A binder for this STAS/SEC14 domain-containing protein from Sphingomonas faces a surface of mixed chemistry. The largely helical site sets leucines and alanines among serines and charged side chains. The problem is to cover nonpolar groups without leaving polar ones stripped of water and short of partners.

Target sequence: MEGEHFDINTDAARNLLRVTMRGHWTLDTVEAYKKAVLSAVSGMLAAGCRRGDVLAFVDARDLSAQSQDAVADYKASMDRDGLLPRRLATLVSSALFKRQVERIAIPNQRLFSDEASALAWLTSPDSEN

Starting sequence of the 92-residue minibinder: SEERREREKKAIKEIEKLLEEGNKVMREALEEFERTGDLERYEERAKEASALYYRMLQIAVEELSIEKPLGYIRRFERYEEKYRKKLEELRQ

Predicted starting complex, target first:
């Protein structure tokens, strides 16, 4: 499942969690993803990051449309549990971006169609907003 | 199952042991820093503790039900914040 449906990489020095999502996700994929994210975040915490300072970049351009709802439900549960990162930049396909539809508003998330814009926002100072 | 419950009980015991060992290392590191001001030595001890905490969290994620590791992550976060604040106080 990891490698095929998602990749997770961390850069604790920059508080950065980088995720790529792809393909069609099943319930088993979602569960494997939850465990992989917890393991990656645990590594960042042990390296000195604070969970509330984590910057998450998620490249979901190749995630199937049918899987988007399952991932959105997972994100909503994280919001309810107080587990969201400081900022979440989600890179989506141009078609999805043009619809500008996010069925569940997640306060720390912005959608992007290109990586450079997403990373620039993630690293921008809070005081410049 | 009874086998899963027993494995989980064993995992919890190891998790608590590693958490206590990591906390002991951190308390000792802070006490030594208060006496010596040696930040490099403090950071060496913190790396030792980080390895124990990382092992503890890995066991929690791998061996427990998905919702249970969150409690250990939050306990780790509370201790880490306490130690960070104490170091900051001592460096002033």
């Amino acid at each position: 499942m990891e490698g095929e449906h998602f990749d997770i990489n961390t850069d604790a020095a920059r508080n950065l969690l980088r995720v790529t999502m792809r393909g069609h996700w099943t319930l088993d994929t979602v569960e494997a993803y939850k465990k992989a994210v917890l393991s990656a975040v645990s590594g960042m915490l042990a390296a000195g990051c604070r969970r509330g300072d984590v910057l998450a970049f998620v490249d979901a351009r190749d995630l199937s449309a049918q899987s988007q709802d399952a991932v959105a439900d997972y994100k909503a549960s994280m919001d309810r549990d107080g587990l969201l990162p400081r900022r979440l930049a989600t890179l989506v396909s141009s078609a999805l971006f043009k619809r500008q539809v996010e069925r569940i508003a997640i306060p720390n998330q912005r959608l992007f169609s290109d990586e450079a814009s997403a990373l620039a926002w993630l690293t921008s100072p809070d005081s410049e907003n | 199952s009874e086998e899963r419950r027993e494995r989980e009980k064993k995992a919890i015991k190891e998790i608590e042991k590693l958490l206590e060992e990591g906390n002991k290392v951190m308390r000792e590191a802070l006490e030594e820093f208060e006496r010596t001001g040696d930040l490099e030595r403090y950071e060496e001890r913190a790396k030792e503790a980080s390895a124990l905490y990382y092992r503890m969290l890995q066991i929690a994620v791998e061996e427990l039900s998905i919702e249970k590791p969150l409690g250990y992550i939050r306990r780790f976060e509370r201790y880490e914040e306490k130690y960070r604040k104490k170091l900051e106080e001592l460096r002033q």

All structures and binding effects here are model predictions, not experimental findings. Each step makes one mutation in the template, the best binder so far.

## Step 1: P69V

With P69V, the binder likely ranks far above the starting design. The start has no reliably modelled binding mode, whereas the mutant docks with Val69, in helix 3, grazing target Leu38. So light a contact suggests that the benefit comes from removing proline, which can distort a helix. The mutant becomes the template.

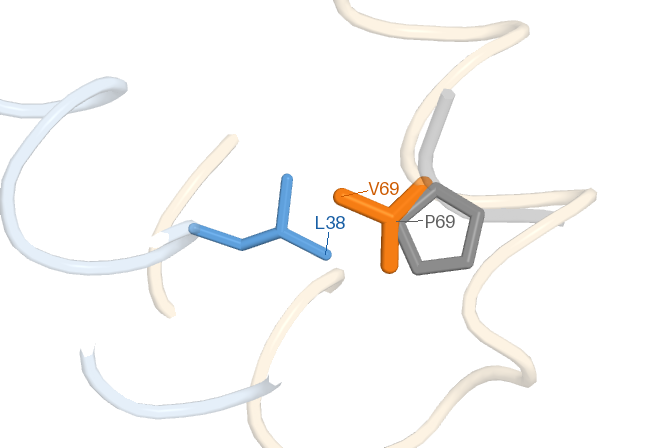
P69V near target Leu38, with the old side chain gray, the new one orange and the target residue blue. Here and below, any dashes link polar atoms that lie close in one sampled model; the text goes by what most predictions agree on, which may be fewer bonds.

## Step 2: Q58E

Think of Q58E as a predicted downgrade to binding. Gln58, in binder helix 2, rests against target Ser39 and forms hydrogen bonds with it, including to its backbone. Glu58 holds no lasting contact, perhaps because a carboxylate cannot donate hydrogen bonds as an amide does. The template keeps glutamine.

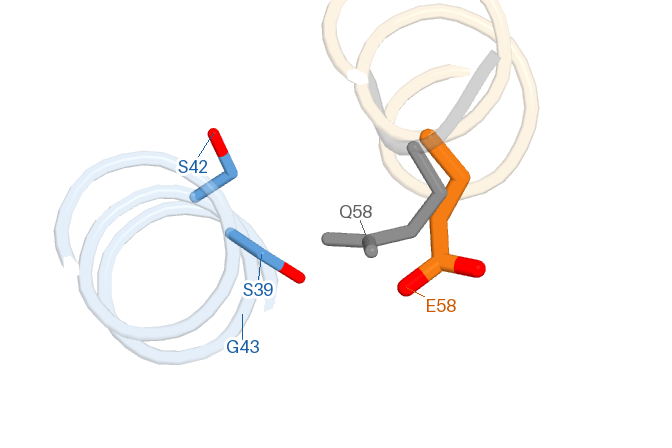
Q58E beside target Ser39, Ser42 and Gly43.

## Step 3: V61Q

The V61Q mutant is predicted to underperform the template by a wide margin. Val61, in helix 2, nestles against target Lys35, Leu38 and Ser39; with glutamine, the binder cannot be placed with confidence. Burying a polar amide here is probably costly, and valine stays.

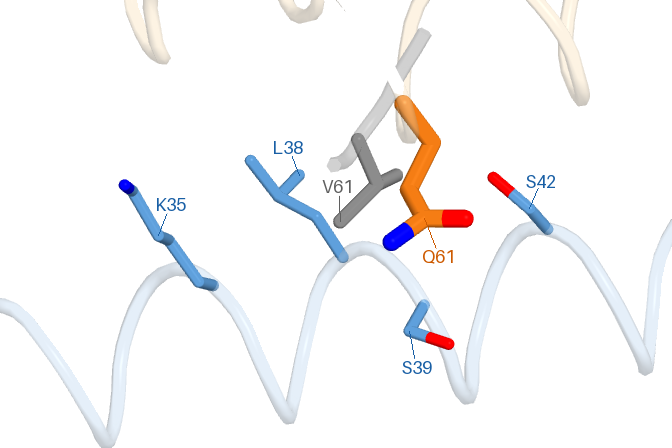
V61Q among target Lys35, Leu38, Ser39 and Ser42.

## Step 4: Y54W

With Y54W, the binder likely falls far below the template. Both rings reach from helix 2 to target Gly43 and Ala46, so the contacts do not explain the loss. The larger indole may fit poorly so near the target backbone. Tyrosine is retained.

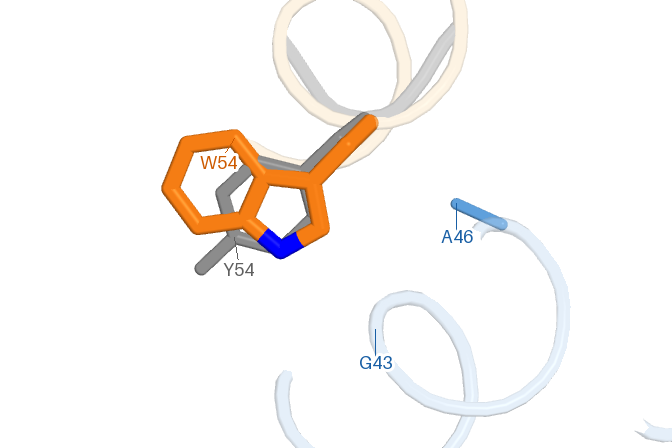
Y54W against target Gly43 and Ala46.

## Step 5: F76V

Expect F76V to be a severe downgrade to binding. Phe76, in helix 3, lies against target Leu45, but the mutant has no dependable docking arrangement. Valine may be too short to cover the leucine, and it is also a poorer helix former. The mutation is discarded.

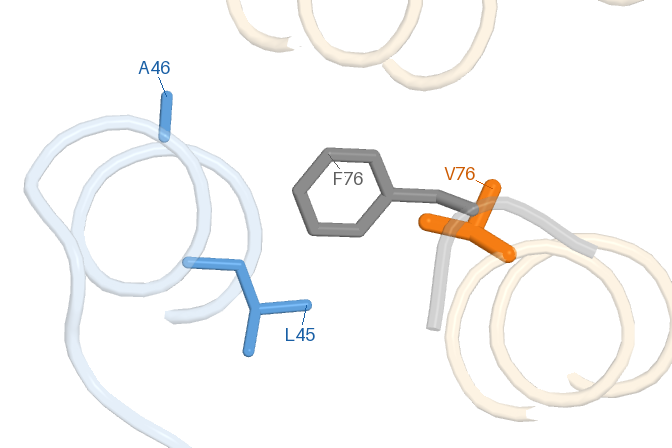
F76V near target Leu45 and Ala46.

## Step 6: E80Q

In predicted binding, E80Q outperforms the template. Neither Glu80 nor Gln80, in helix 3, touches the target consistently, so direct contacts offer no explanation. Removing a negative charge might ease repulsion from the binder's own Glu77 and Glu81. The mutation is carried forward.

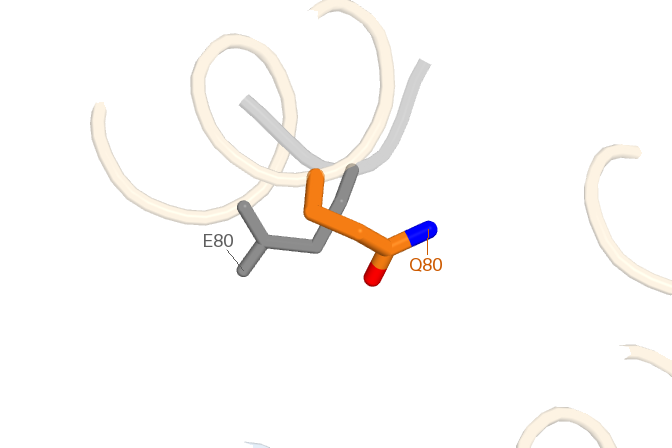
E80Q, with no target residue close enough to draw.

## Step 7: L57F

With L57F, the binder likely ranks above the template. Leu57, in helix 2, meets target Ser42, while Phe57 spans both Ser42 and Ala46. Binder Tyr53 also settles against Ala46. Broader coverage apparently outweighs the loss of Gln58's hydrogen bonds to target Ser39 and Val61's packing against target Lys35. Phe57 joins the template.

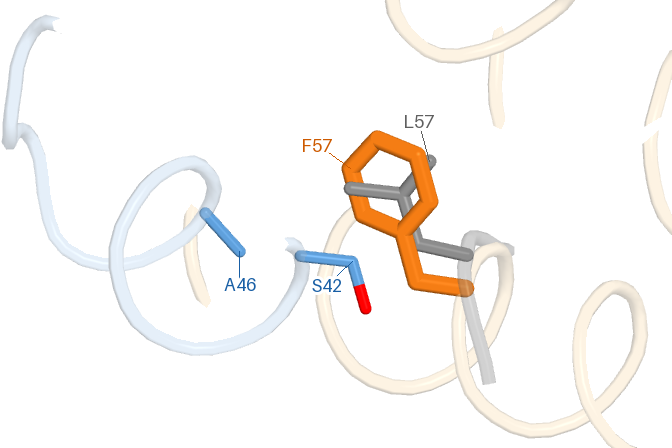
L57F against target Ser42 and Ala46.

## Step 8: E62P

Think of E62P as neutral for predicted binding. Glutamate and proline alike only brush target Lys35. Proline may be tolerated because this position lies near the end of helix 2. The template is unchanged.

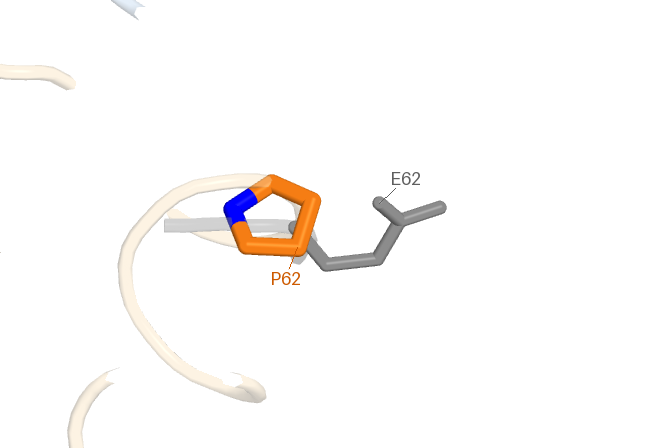
E62P, with no target residue within drawing range.

## Step 9: E67P

The E67P mutant is expected to match the template. Neither residue holds a target contact, although binder Arg74 gains a hydrogen bond to the backbone of target Asp81 and approaches the like-charged target Arg51. Position 67 lies at the start of helix 3, where proline generally costs little. Glutamate stays.

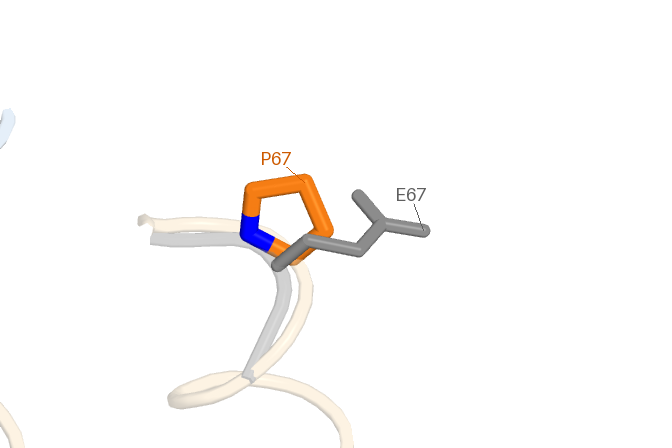
E67P, with no target residue near enough to show.

## Step 10: Y54A

With Y54A, the binder likely ranks alongside the template. Tyr54 covers target Gly43, Ala46 and Ala47 and hydrogen-bonds to the Gly43 backbone; Ala54 merely skims Ala46. These contacts thus seem dispensable, and the position may tolerate shrinking better than growth, though tryptophan was tested on an earlier template. Tyrosine remains.

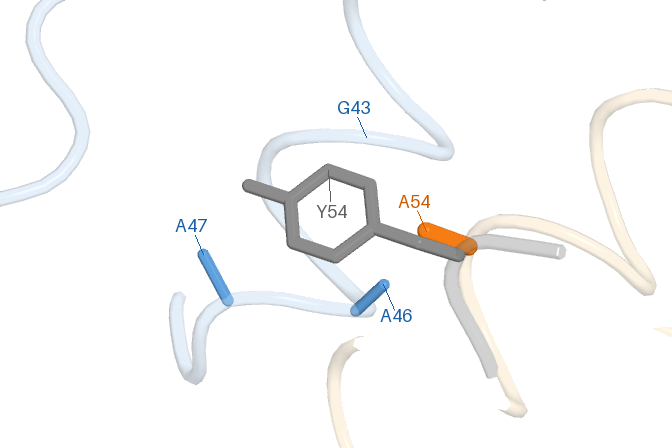
Y54A beside target Gly43, Ala46 and Ala47.

## Step 11: F57N

Regard F57N as a large predicted downgrade to binding. Asn57 still touches target Ser42 and adds a hydrogen bond to its backbone, but gives up Ala46, while binder Ile73 parts from target Leu45. Hydrogen bonding appears a poor substitute for nonpolar coverage here. The template keeps phenylalanine.

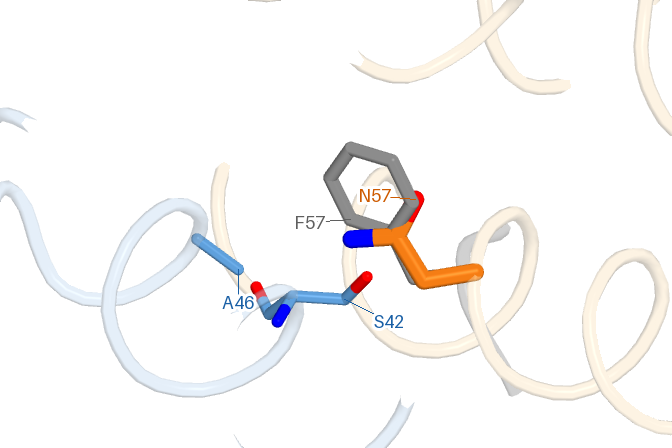
F57N near target Ser42 and Ala46.

## Step 12: E77W

As modelled, E77W underperforms the template. Glu77, in helix 3, lies along target Arg51 and forms a salt bridge with it. Trp77 touches target Leu45, Arg51 and Leu83 but cannot pair with the charge, and binder Phe57 loses target Ala46. Either loss could outweigh the added packing. Glutamate is retained.

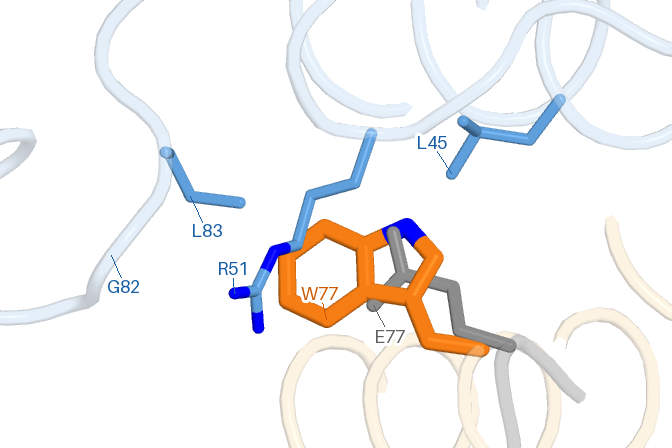
E77W among target Leu45, Arg51, Gly82 and Leu83.

## Step 13: S50W

With S50W, the binder likely ranks below the template. Ser50, in helix 2, hydrogen-bonds to the backbone of target Ala46, whereas Trp50 spreads over Ala46, Ala47 and Gly48. Its bulk may shift the binder, since Tyr53 and Phe57 lose target Ala46 and Val69 loses target Leu38. Serine stays.

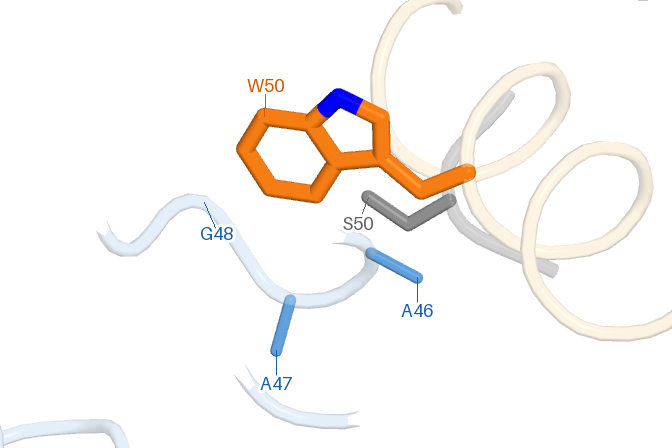
S50W against target Ala46, Ala47 and Gly48.

## Step 14: I66S

Expect I66S to be neutral for binding. Ile66, at the start of helix 3, leans on target Lys34 and Leu38, while Ser66 scarcely reaches Leu38. The lost packing may be peripheral, or offset by a new hydrogen bond from binder Arg74 to the backbone of target Asp81. The template stands.

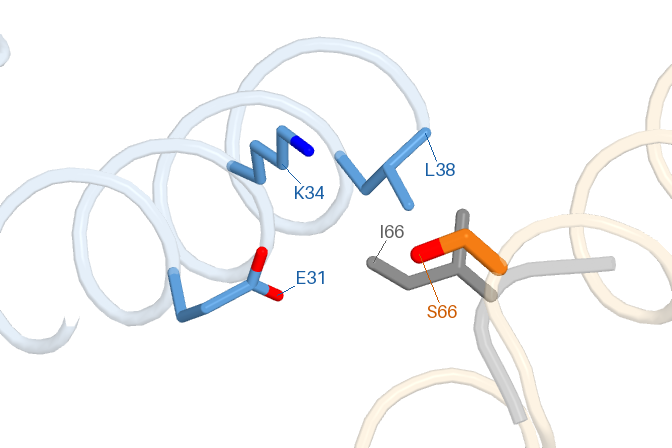
I66S near target Glu31, Lys34 and Leu38.

## Step 15: L70I

In computed binding, L70I matches the template. Leu70, in helix 3, touches target Asp81 and Leu83. Ile70 keeps only Leu83, while binder Arg74 hydrogen-bonds to the Asp81 backbone. Either isomer seems to suit the target leucine, and the template keeps Leu70.

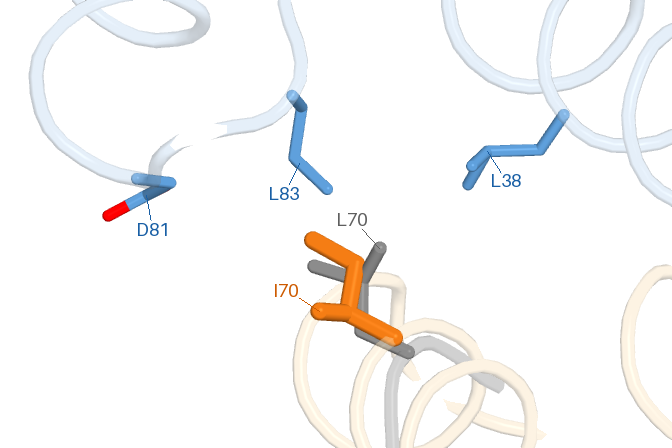
L70I among target Leu38, Asp81 and Leu83.

## Step 16: I66D

With I66D, the binder likely ranks level with the template. Asp66 loses isoleucine's contact with target Lys34 but keeps Leu38, and forms a salt bridge with target Lys35. Repulsion from nearby target Glu31 may cancel that gain, although the serine result suggests a simply permissive position. Isoleucine remains.

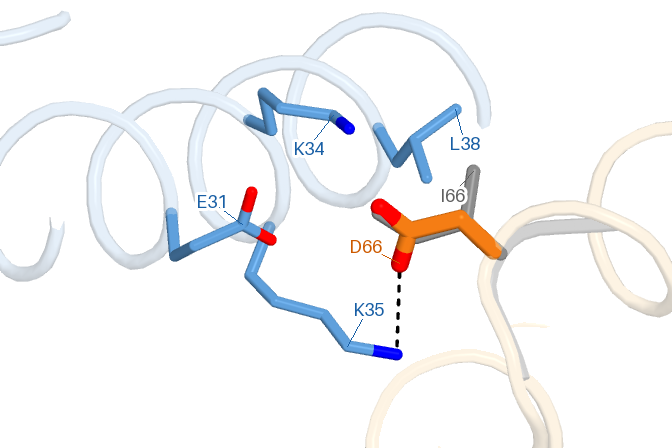
I66D beside target Glu31, Lys34, Lys35 and Leu38.

## Step 17: V25I

Think of V25I as a neutral mutation for predicted binding. Neither side chain engages the target steadily from this position in helix 1, and the binder presumably accommodates the extra carbon. The mutation is not carried forward.

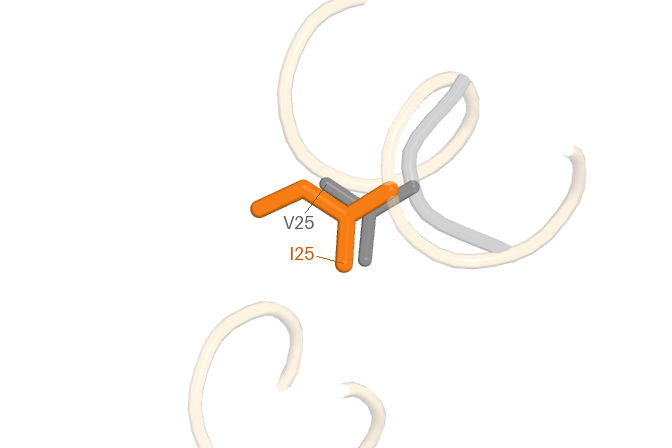
V25I, with no target residue close enough to appear.

## Step 18: V61L

The V61L mutant is predicted to match the template. Leu61 preserves valine's packing against target Leu38 and Ser39, though a backbone hydrogen bond to target Lys35 disappears and binder Leu70 leaves target Asp81. The contrast with glutamine suggests that nonpolar character matters more than exact shape. Valine stays.

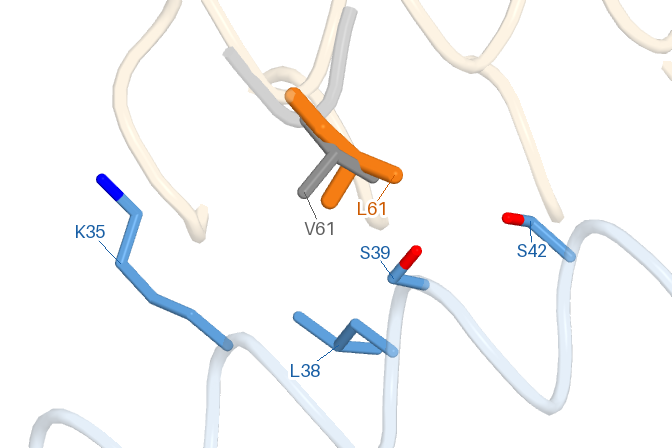
V61L among target Lys35, Leu38, Ser39 and Ser42.

## The final template

The best design carries P69V, E80Q and L57F. It has a confidently modelled interface and ranks far above the start in predicted binding.

Final sequence: SEERREREKKAIKEIEKLLEEGNKVMREALEEFERTGDLERYEERAKEASALYYRMFQIAVEELSIEKVLGYIRRFERYQEKYRKKLEELRQ

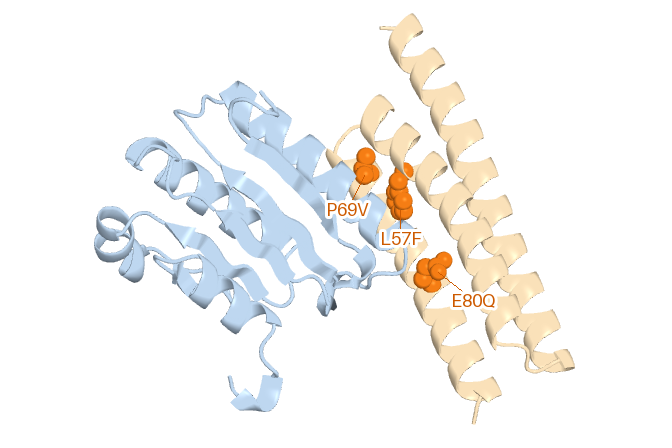
The final complex, with the target pale blue, the binder pale orange and side chains that differ from the start as orange spheres.

The predictions favor a nonpolar face on binder helices 2 and 3: valine or leucine at 61 against target Leu38 and Ser39, phenylalanine at 57 across target Ser42 and Ala46, and phenylalanine at 76 against target Leu45. Around this face, they favor a small hydrogen-bonding serine at 50 and a glutamate at 77 to pair with target Arg51. Glutamine is preferred to glutamate at 58 and 80, although neither holds a steady contact in the final complex.

Binder positions 25, 62, 66, 67 and 70 tolerate the mutations tried, and 54 accepts alanine. The predictions argue against proline at 69, polar amides at 57 or 61, shrinking 76 to valine, and tryptophan at 50, 54 or 77, even where its ring touches more of the target.